Designing a minibinder against a bacterial CoA-binding protein

An arginine, long and positively charged, stands on a helix of the target, a bacterial CoA-binding protein, with leucine, valine and threonine close by. A 78-residue minibinder is modelled against this site. All structures and outcomes here are model predictions, so experiments might show different effects on binding.

The target sequence, possibly one domain of the protein, is: MEVVAVIGASSDTNRYSYKAMEMLEEYGHTPVPVHPREEVVRGVKVTHNLGDLAGQKIDTVTVYVNPAISDKYEKDLIAVNPKRVIFNPGAENPRLEAALAKNGIQVENACTLVLLRTNQF

The starting binder is: MSKREQLRAALRRMVAAKTFMEVVNIAGDAMERVGVSAKELLEFLEEEVALQYGSDSNLSPDMRDFLKAYRRGVKKNQ

In silico complex, binder last:
């Protein structure tokens, strides 16, 4: 069981970040939705500011936002200090990935839904 | 049916699937039912896609996206 922050979590059921929230729950993980404006996703109160999770034990952060948005999270990601950060398809950010790796955070370019469904998470 | 025959049937369903999530779910269901690891399923898919379809380019966009993501995941967990 992991505590997993979902950057770009959405209440829109057609979004992969919503499906990630759903599948994380199904597989016995604790999703923590992160979004600047959403209030609740799947009954979980949304964290608006990633930095507020610093000091909590976050095992994995999974990123569903584009690089222009994810660049803004660099400082907070380092402060949260997860064991790994997963960049989903379309979210790849080589500069941020290098910065995180330099700070001892493992980085993956992978699809969270595929990892979960195929027992690779 | 043999394990390989069951996986071949799953591959045909994955290629015919209408959504990415359908592809993902068919793959997961096949792993559970047949009792193969993620690595074993990938080895099978690489062989059979080459034999039955020639290359990834002859697959649906959703199946191509799945294989791209799946390969990355399996290599990471070696």
């Amino acid at each position: 069981m992991e505590v997993v922050a979902v950057i770009g979590a959405s209440s829109d059921t057609n979004r992969y970040s919503y499906k990630a929230m759903e599948m994380l729950e199904e597989y016995g993980h604790t999703p923590v939705p992160v979004h600047p404006r959403e209030e609740v996703v799947r009954g979980v109160k949304v964290t608006h500011n990633l930095g507020d999770l610093a000091g909590q034990k976050i095992d994995t952060v999974t990123v569903y936002v584009n690089p222009a948005i994810s660049d803004k999270y660099e400082k907070d990601l380092i402060a949260v200090n997860p064991k790994r950060v997963i960049f989903n398809p379309g979210a790849e950010n080589p500069r941020l990935e290098a910065a995180l790796a330099k700070n001892g955070i493992q980085v993956e370019n992978a699809c969270t839904l595929v990892l979960l469904r195929t027992n690779q998470f | 049916m043999s394990k390989r025959e069951q996986l071949r049937a799953a591959l045909r369903r994955m290629v015919a699937a209408k959504t990415f999530m359908e592809v993902v779910n068919i793959a997961g269901d096949a792993m559970e039912r047949v009792g193969v690891s993620a690595k074993e399923l990938l080895e099978f898919l690489e062989e059979e896609v080459a034999l039955q379809y020639g290359s990834d380019s002859n697959l649906s966009p959703d199946m191509r996206d799945f294989l791209k993501a799946y390969r990355r995941g399996v290599k990471k967990n070696q």

The binder's second helix meets that arginine, Arg117, and the target's Tyr16 and Lys19. Its third helix touches the target's Gln120, and its fourth runs past Val114 and Thr118 and reaches the strand bearing Glu108 and Asn109. Each step makes one replacement in the running best, initially the starting binder.

What happens on changing glycine 28 to alanine, where the binder's second helix only grazes the target's Arg117? The variant scores far below the running best and is dropped. It has no reliable modelled pose. The helix may lie too close to the target here to fit even a methyl group.

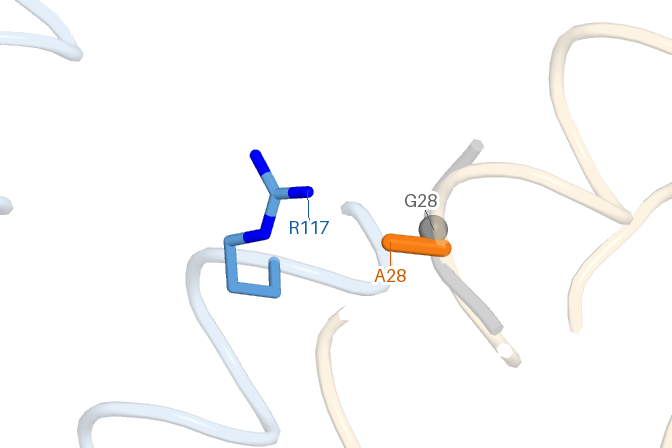
Glycine 28 to alanine beside Arg117, with the old residue in gray, the new one in orange and the target's residues in blue. Here and below, any dashes link polar atoms that lie close in one sampled model; only those that persist from model to model count as bonds in the text.

The binder's Asp29 forms a salt bridge with the target's Arg117, so what follows from changing aspartate 29 to valine? The result is a poorer predicted binder, which is set aside. Val29 makes no consistent target contact, and the binder's Glu32 also loses its salt bridge to Arg117. Removing a charge partner of the arginine is the likely cost.

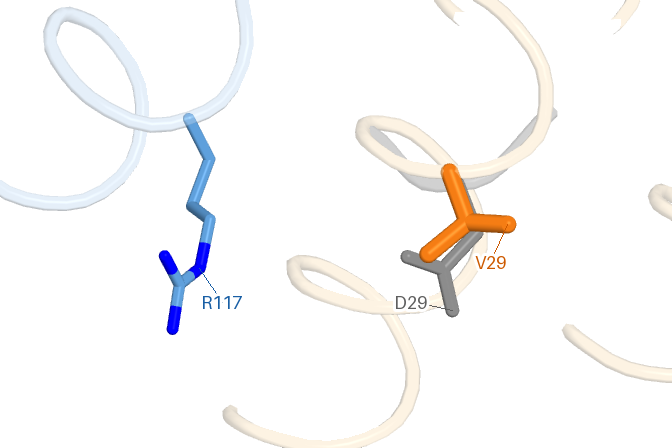
Aspartate 29 to valine, shown with the target's Arg117.

How does asparagine 25 to tyrosine fare, given that the binder's Asn25 hydrogen-bonds to the same arginine? It scores below the running best, and Asn25 stays. The ring lies against the target's Met23 and Arg117, but the hydrogen bond is gone. Elsewhere, the binder's Val24 loses contact with Val114, and its Arg72 trades a salt bridge with Glu92 for a hydrogen bond to the Asn109 backbone. The bulky ring may shift the whole binder.

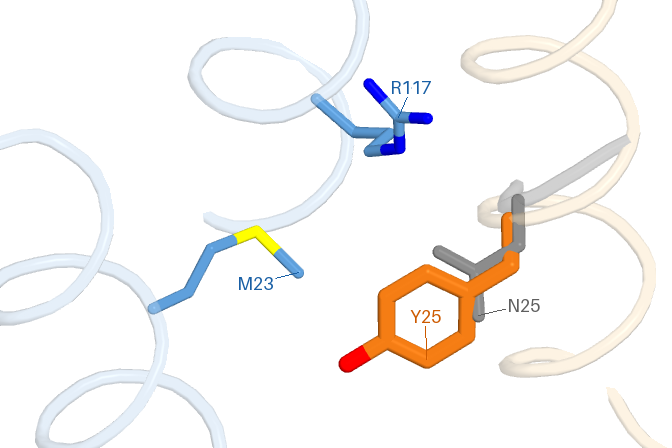
Asparagine 25 to tyrosine, with the target's Met23 and Arg117.

On the fourth helix, Lys76 rests against the target's Glu108. What does lysine 76 to leucine do? It gives a better predicted binder and becomes the running best. Leucine touches the same glutamate. The lysine had no salt bridge there, so a nonpolar side chain may simply suit the carbon portion of Glu108 better.

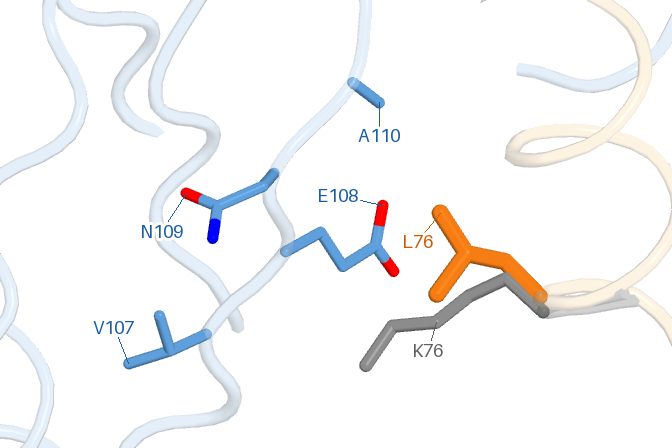
Lysine 76 to leucine, with the target's Val107, Glu108, Asn109 and Ala110.

With Leu76 now lying against the target's Glu108, what is the effect of leucine 76 to valine? The variant scores far below the running best, so leucine remains. Valine still touches Glu108, and the contacts alone do not explain the drop. Being one carbon smaller, it may fill the space less well.

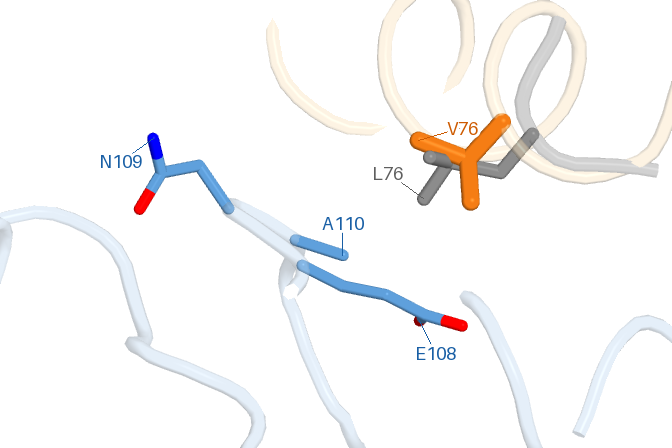
Leucine 76 to valine, with the target's Glu108, Asn109 and Ala110.

In the running best, Arg72 leans on the target's Asn109. Where does arginine 72 to phenylalanine lead? It produces a much poorer predicted binder and is discarded. The ring contacts Asn109 too, so the partner is unchanged. A rigid, nonpolar group may sit badly at this polar edge.

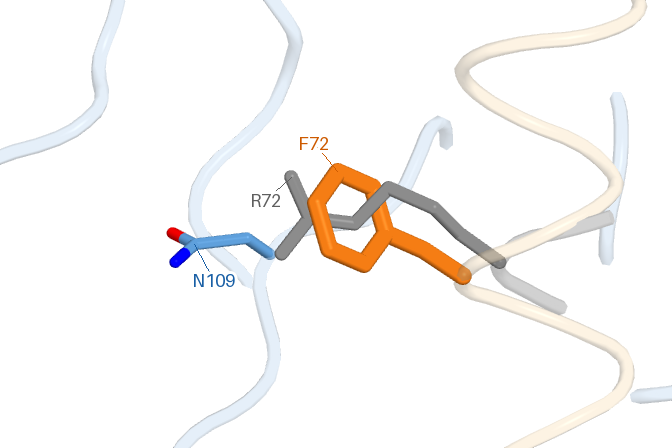
Arginine 72 to phenylalanine, next to the target's Asn109.

What about arginine 72 to glutamine, replacing that same neighbour of the target's Asn109? This scores about level with the running best, which keeps its arginine. Gln72 only brushes Asn109 and Ala110. Neither positive charge nor close packing seems essential here, provided the side chain is flexible and polar.

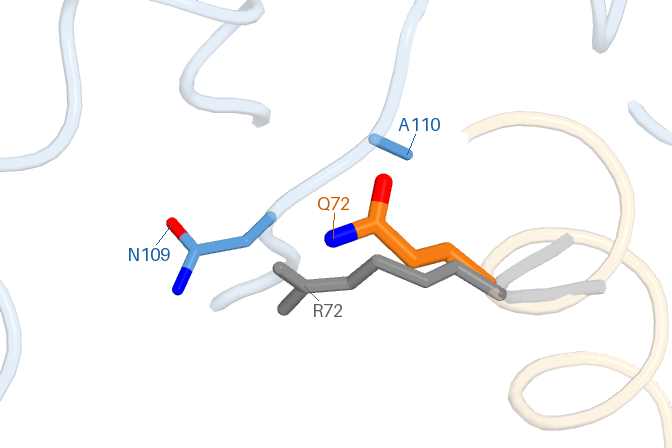
Arginine 72 to glutamine, with the target's Asn109 and Ala110.

The binder's Val24 sits against the target's Val114 and Arg117. How does the design respond to valine 24 to tryptophan? It scores far below the running best and is rejected. The model cannot place the variant with confidence. Tryptophan's double ring is probably too large for a position in the middle of the interface.

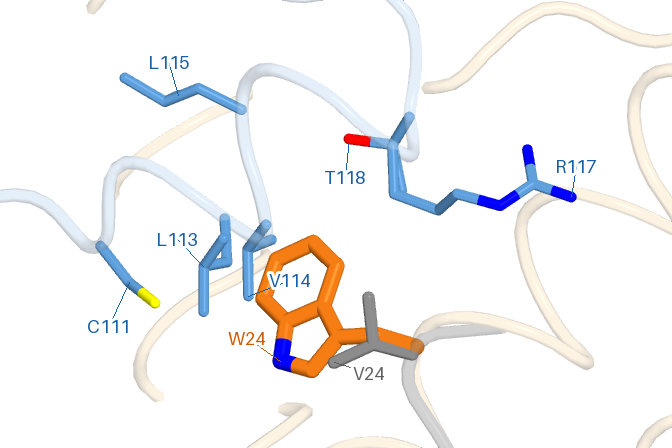
Valine 24 to tryptophan, overlaid on the earlier design's pose, with the target's Cys111, Leu113, Val114, Leu115, Arg117 and Thr118.

What comes of methionine 21 to phenylalanine, where the binder's methionine touches the target's Tyr16, Lys19 and Leu113? The variant is a far poorer predicted binder, and Met21 stays. Phenylalanine keeps Lys19 and Leu113 and reaches Met23, but loses Tyr16. A flexible chain can probably follow this surface in a way that a flat ring cannot.

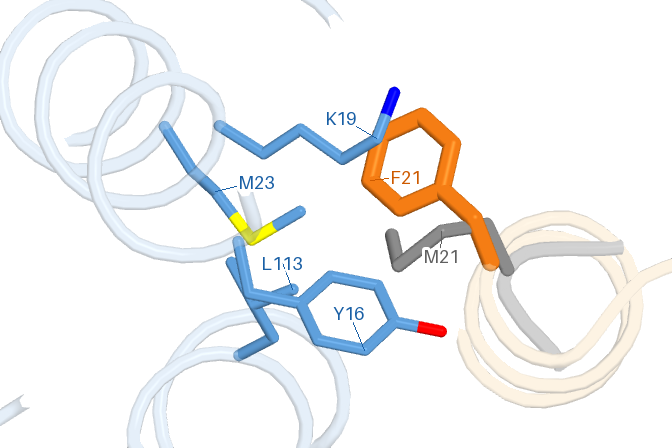
Methionine 21 to phenylalanine, with the target's Tyr16, Lys19, Met23 and Leu113.

Now that the binder carries Leu76, how does glycine 28 to alanine fare, at its point of faint contact with the target's Arg117? Once again it scores far below the running best and is dropped. As before, no dependable pose emerges, which strengthens the inference that this spot lacks room for a side chain.

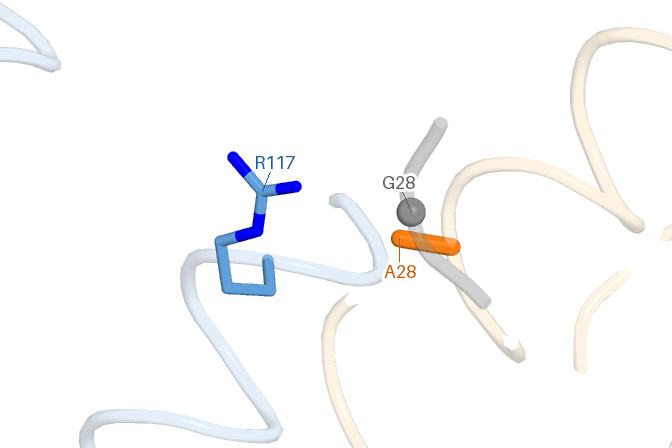
Glycine 28 to alanine in the Leu76 design, beside the target's Arg117.

On the binder's third helix, Ala38 touches the target's Gln120. What does alanine 38 to isoleucine bring? It makes a much poorer predicted binder and is not kept. The variant's position on the target is uncertain, so its contacts cannot be read. The larger, branched side chain plausibly crowds the end of the target chain.

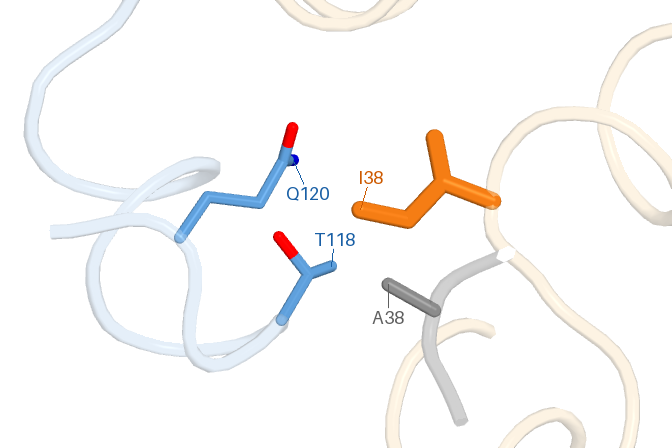
Alanine 38 to isoleucine, with the target's Thr118 and Gln120.

The binder's Asn77 hydrogen-bonds to the backbone of the target's Gln120. What is the result of asparagine 77 to leucine? The design scores far below the running best, so asparagine is retained. Leu77 lies against Gln120, and the binder's Tyr70 now does too. Leucine's side chain cannot hydrogen-bond, however, and the added packing apparently fails to make up for that.

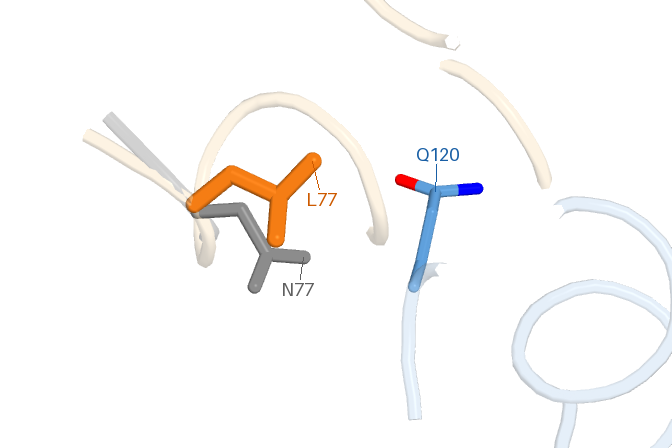
Asparagine 77 to leucine, next to the target's Gln120.

Back at the binder's Val24, in contact with the target's Val114 and Arg117, what does valine 24 to isoleucine do? It makes a comparable predicted binder, and the running best stands. Isoleucine keeps both contacts, while the binder's Met21 loses Leu113. There seems to be room for one extra carbon, though nothing is gained by it.

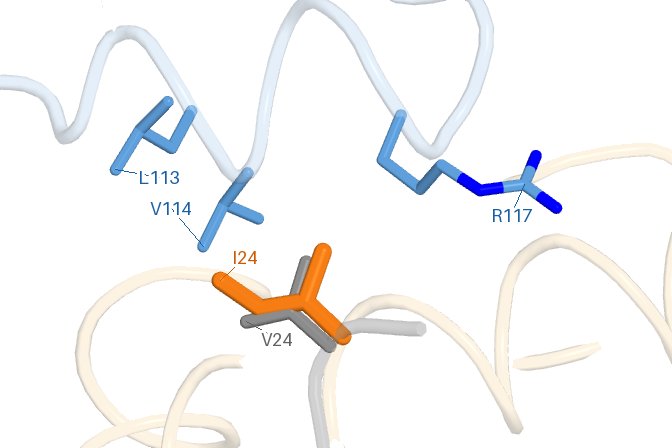
Valine 24 to isoleucine, with the target's Leu113, Val114 and Arg117.

How does methionine 31 to isoleucine turn out, given that the binder's Met31 rests on the target's Thr118? It scores above the running best and is carried forward along with Leu76. Ile31 contacts the same threonine, so no new partner accounts for the gain. A compact side chain with less freedom to move may settle against it more readily.

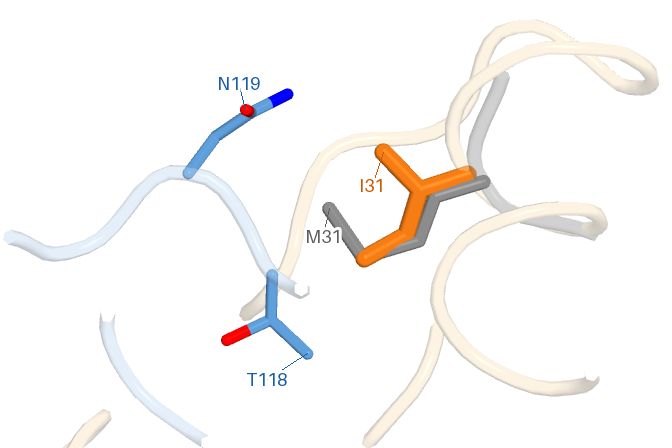
Methionine 31 to isoleucine, with the target's Thr118 and Asn119.

The binder's Tyr70 covers the target's Val114 and Thr118. What follows from tyrosine 70 to leucine? This is a better predicted binder and takes over as the running best. Leu70 keeps Thr118 but gives up Val114. Fit may matter more than reach here, with the smaller side chain letting the fourth helix seat more comfortably.

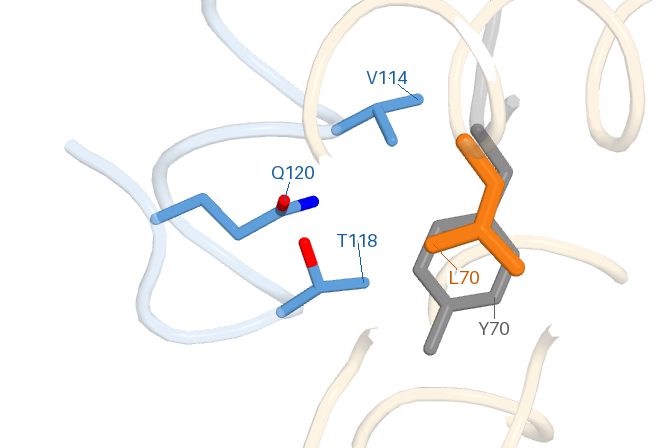
Tyrosine 70 to leucine, with the target's Val114, Thr118 and Gln120.

What happens with alanine 69 to glutamate, where the binder's alanine touches the target's Val114? The variant scores much the same as the running best and is not adopted. Glu69 contacts Pro89, Cys111 and Val114 and hydrogen-bonds to the Cys111 backbone. The cost of partly burying a charge may cancel those additions.

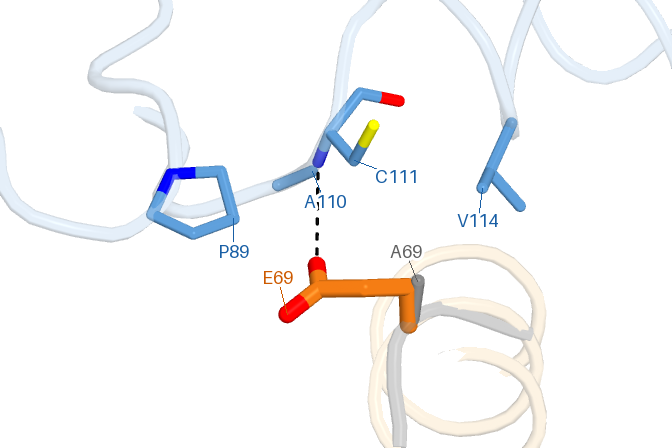
Alanine 69 to glutamate, with the target's Pro89, Ala110, Cys111 and Val114.

Returning to the binder's Ala38, against the target's Gln120, how does alanine 38 to valine compare? It scores below the running best, and alanine stays. Valine touches Thr118 as well as Gln120. Its loss is milder than isoleucine's, which fits a tight space where branched side chains cost more as they grow.

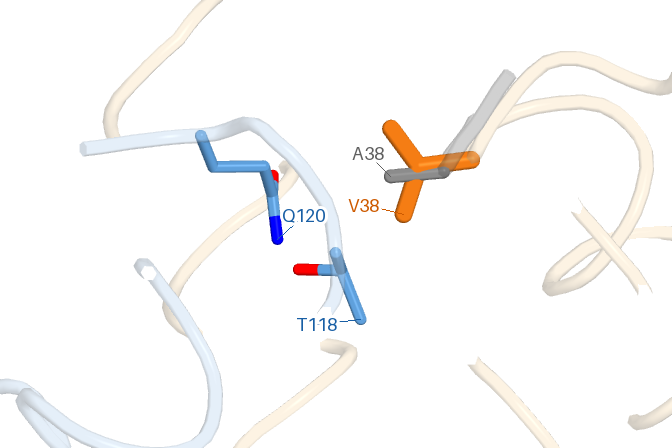
Alanine 38 to valine, with the target's Thr118 and Gln120.

The binder's Leu76 still lies against the target's Glu108, so what is the effect of leucine 76 to isoleucine? The two score about equally, and leucine is kept. Ile76 makes the same contact. Isoleucine branches near the backbone as valine does, so valine's poor showing probably reflects its size rather than its branching.

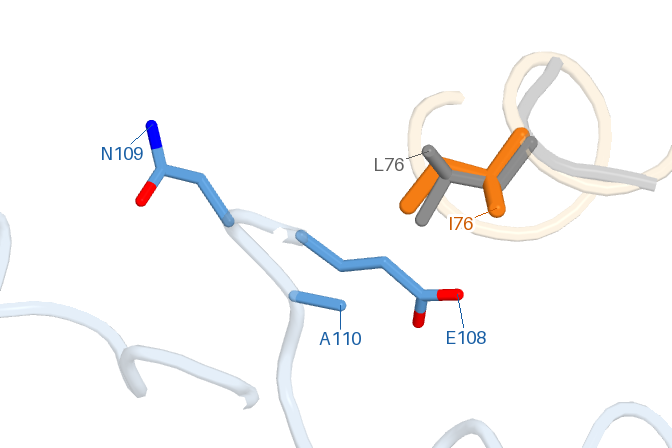
Leucine 76 to isoleucine, with the target's Glu108, Asn109 and Ala110.

The best design overall combines lysine 76 to leucine, methionine 31 to isoleucine and tyrosine 70 to leucine. It scores far above the starting binder, and its interface is modelled with confidence.

The final sequence is: MSKREQLRAALRRMVAAKTFMEVVNIAGDAIERVGVSAKELLEFLEEEVALQYGSDSNLSPDMRDFLKALRRGVKLNQ

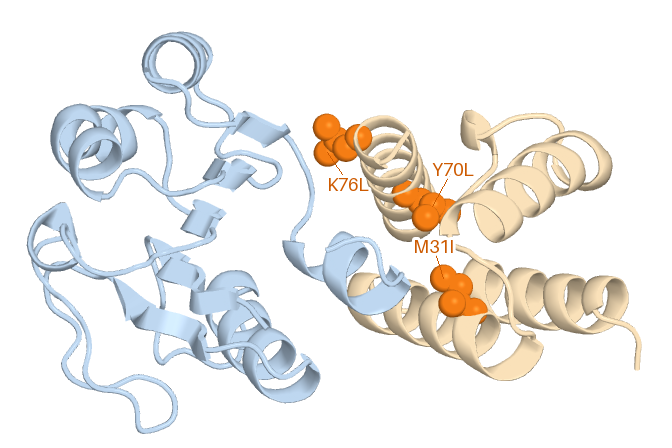
The whole final complex, with the target in pale blue, the binder in pale orange and the side chains that differ from the start as orange spheres.

The predictions favor polar partners for the target's Arg117, namely a hydrogen bond from the binder's Asn25 and a salt bridge from Asp29, with glycine at 28 leaving room. The target's Gln120 takes hydrogen bonds from the binder's Val74 backbone and Asn77, and position 38 beside it does best as alanine.

Around these, the predictions favor moderately sized nonpolar side chains on the binder: flexible methionine at 21, valine or isoleucine at 24, isoleucine at 31 and leucine at 70 against the target's Thr118, and leucine or isoleucine at 76 against its Glu108. The binder's Phe20 and Phe66 both cover Val114, though neither is varied. Position 72 accepts arginine or glutamine, and 69 accepts alanine or glutamate. The changes to avoid are aromatic rings at 21, 24, 25 or 72, added bulk at 28 or 38, shrinking 76 to valine, and trading the polar contacts at 29 or 77 for nonpolar side chains.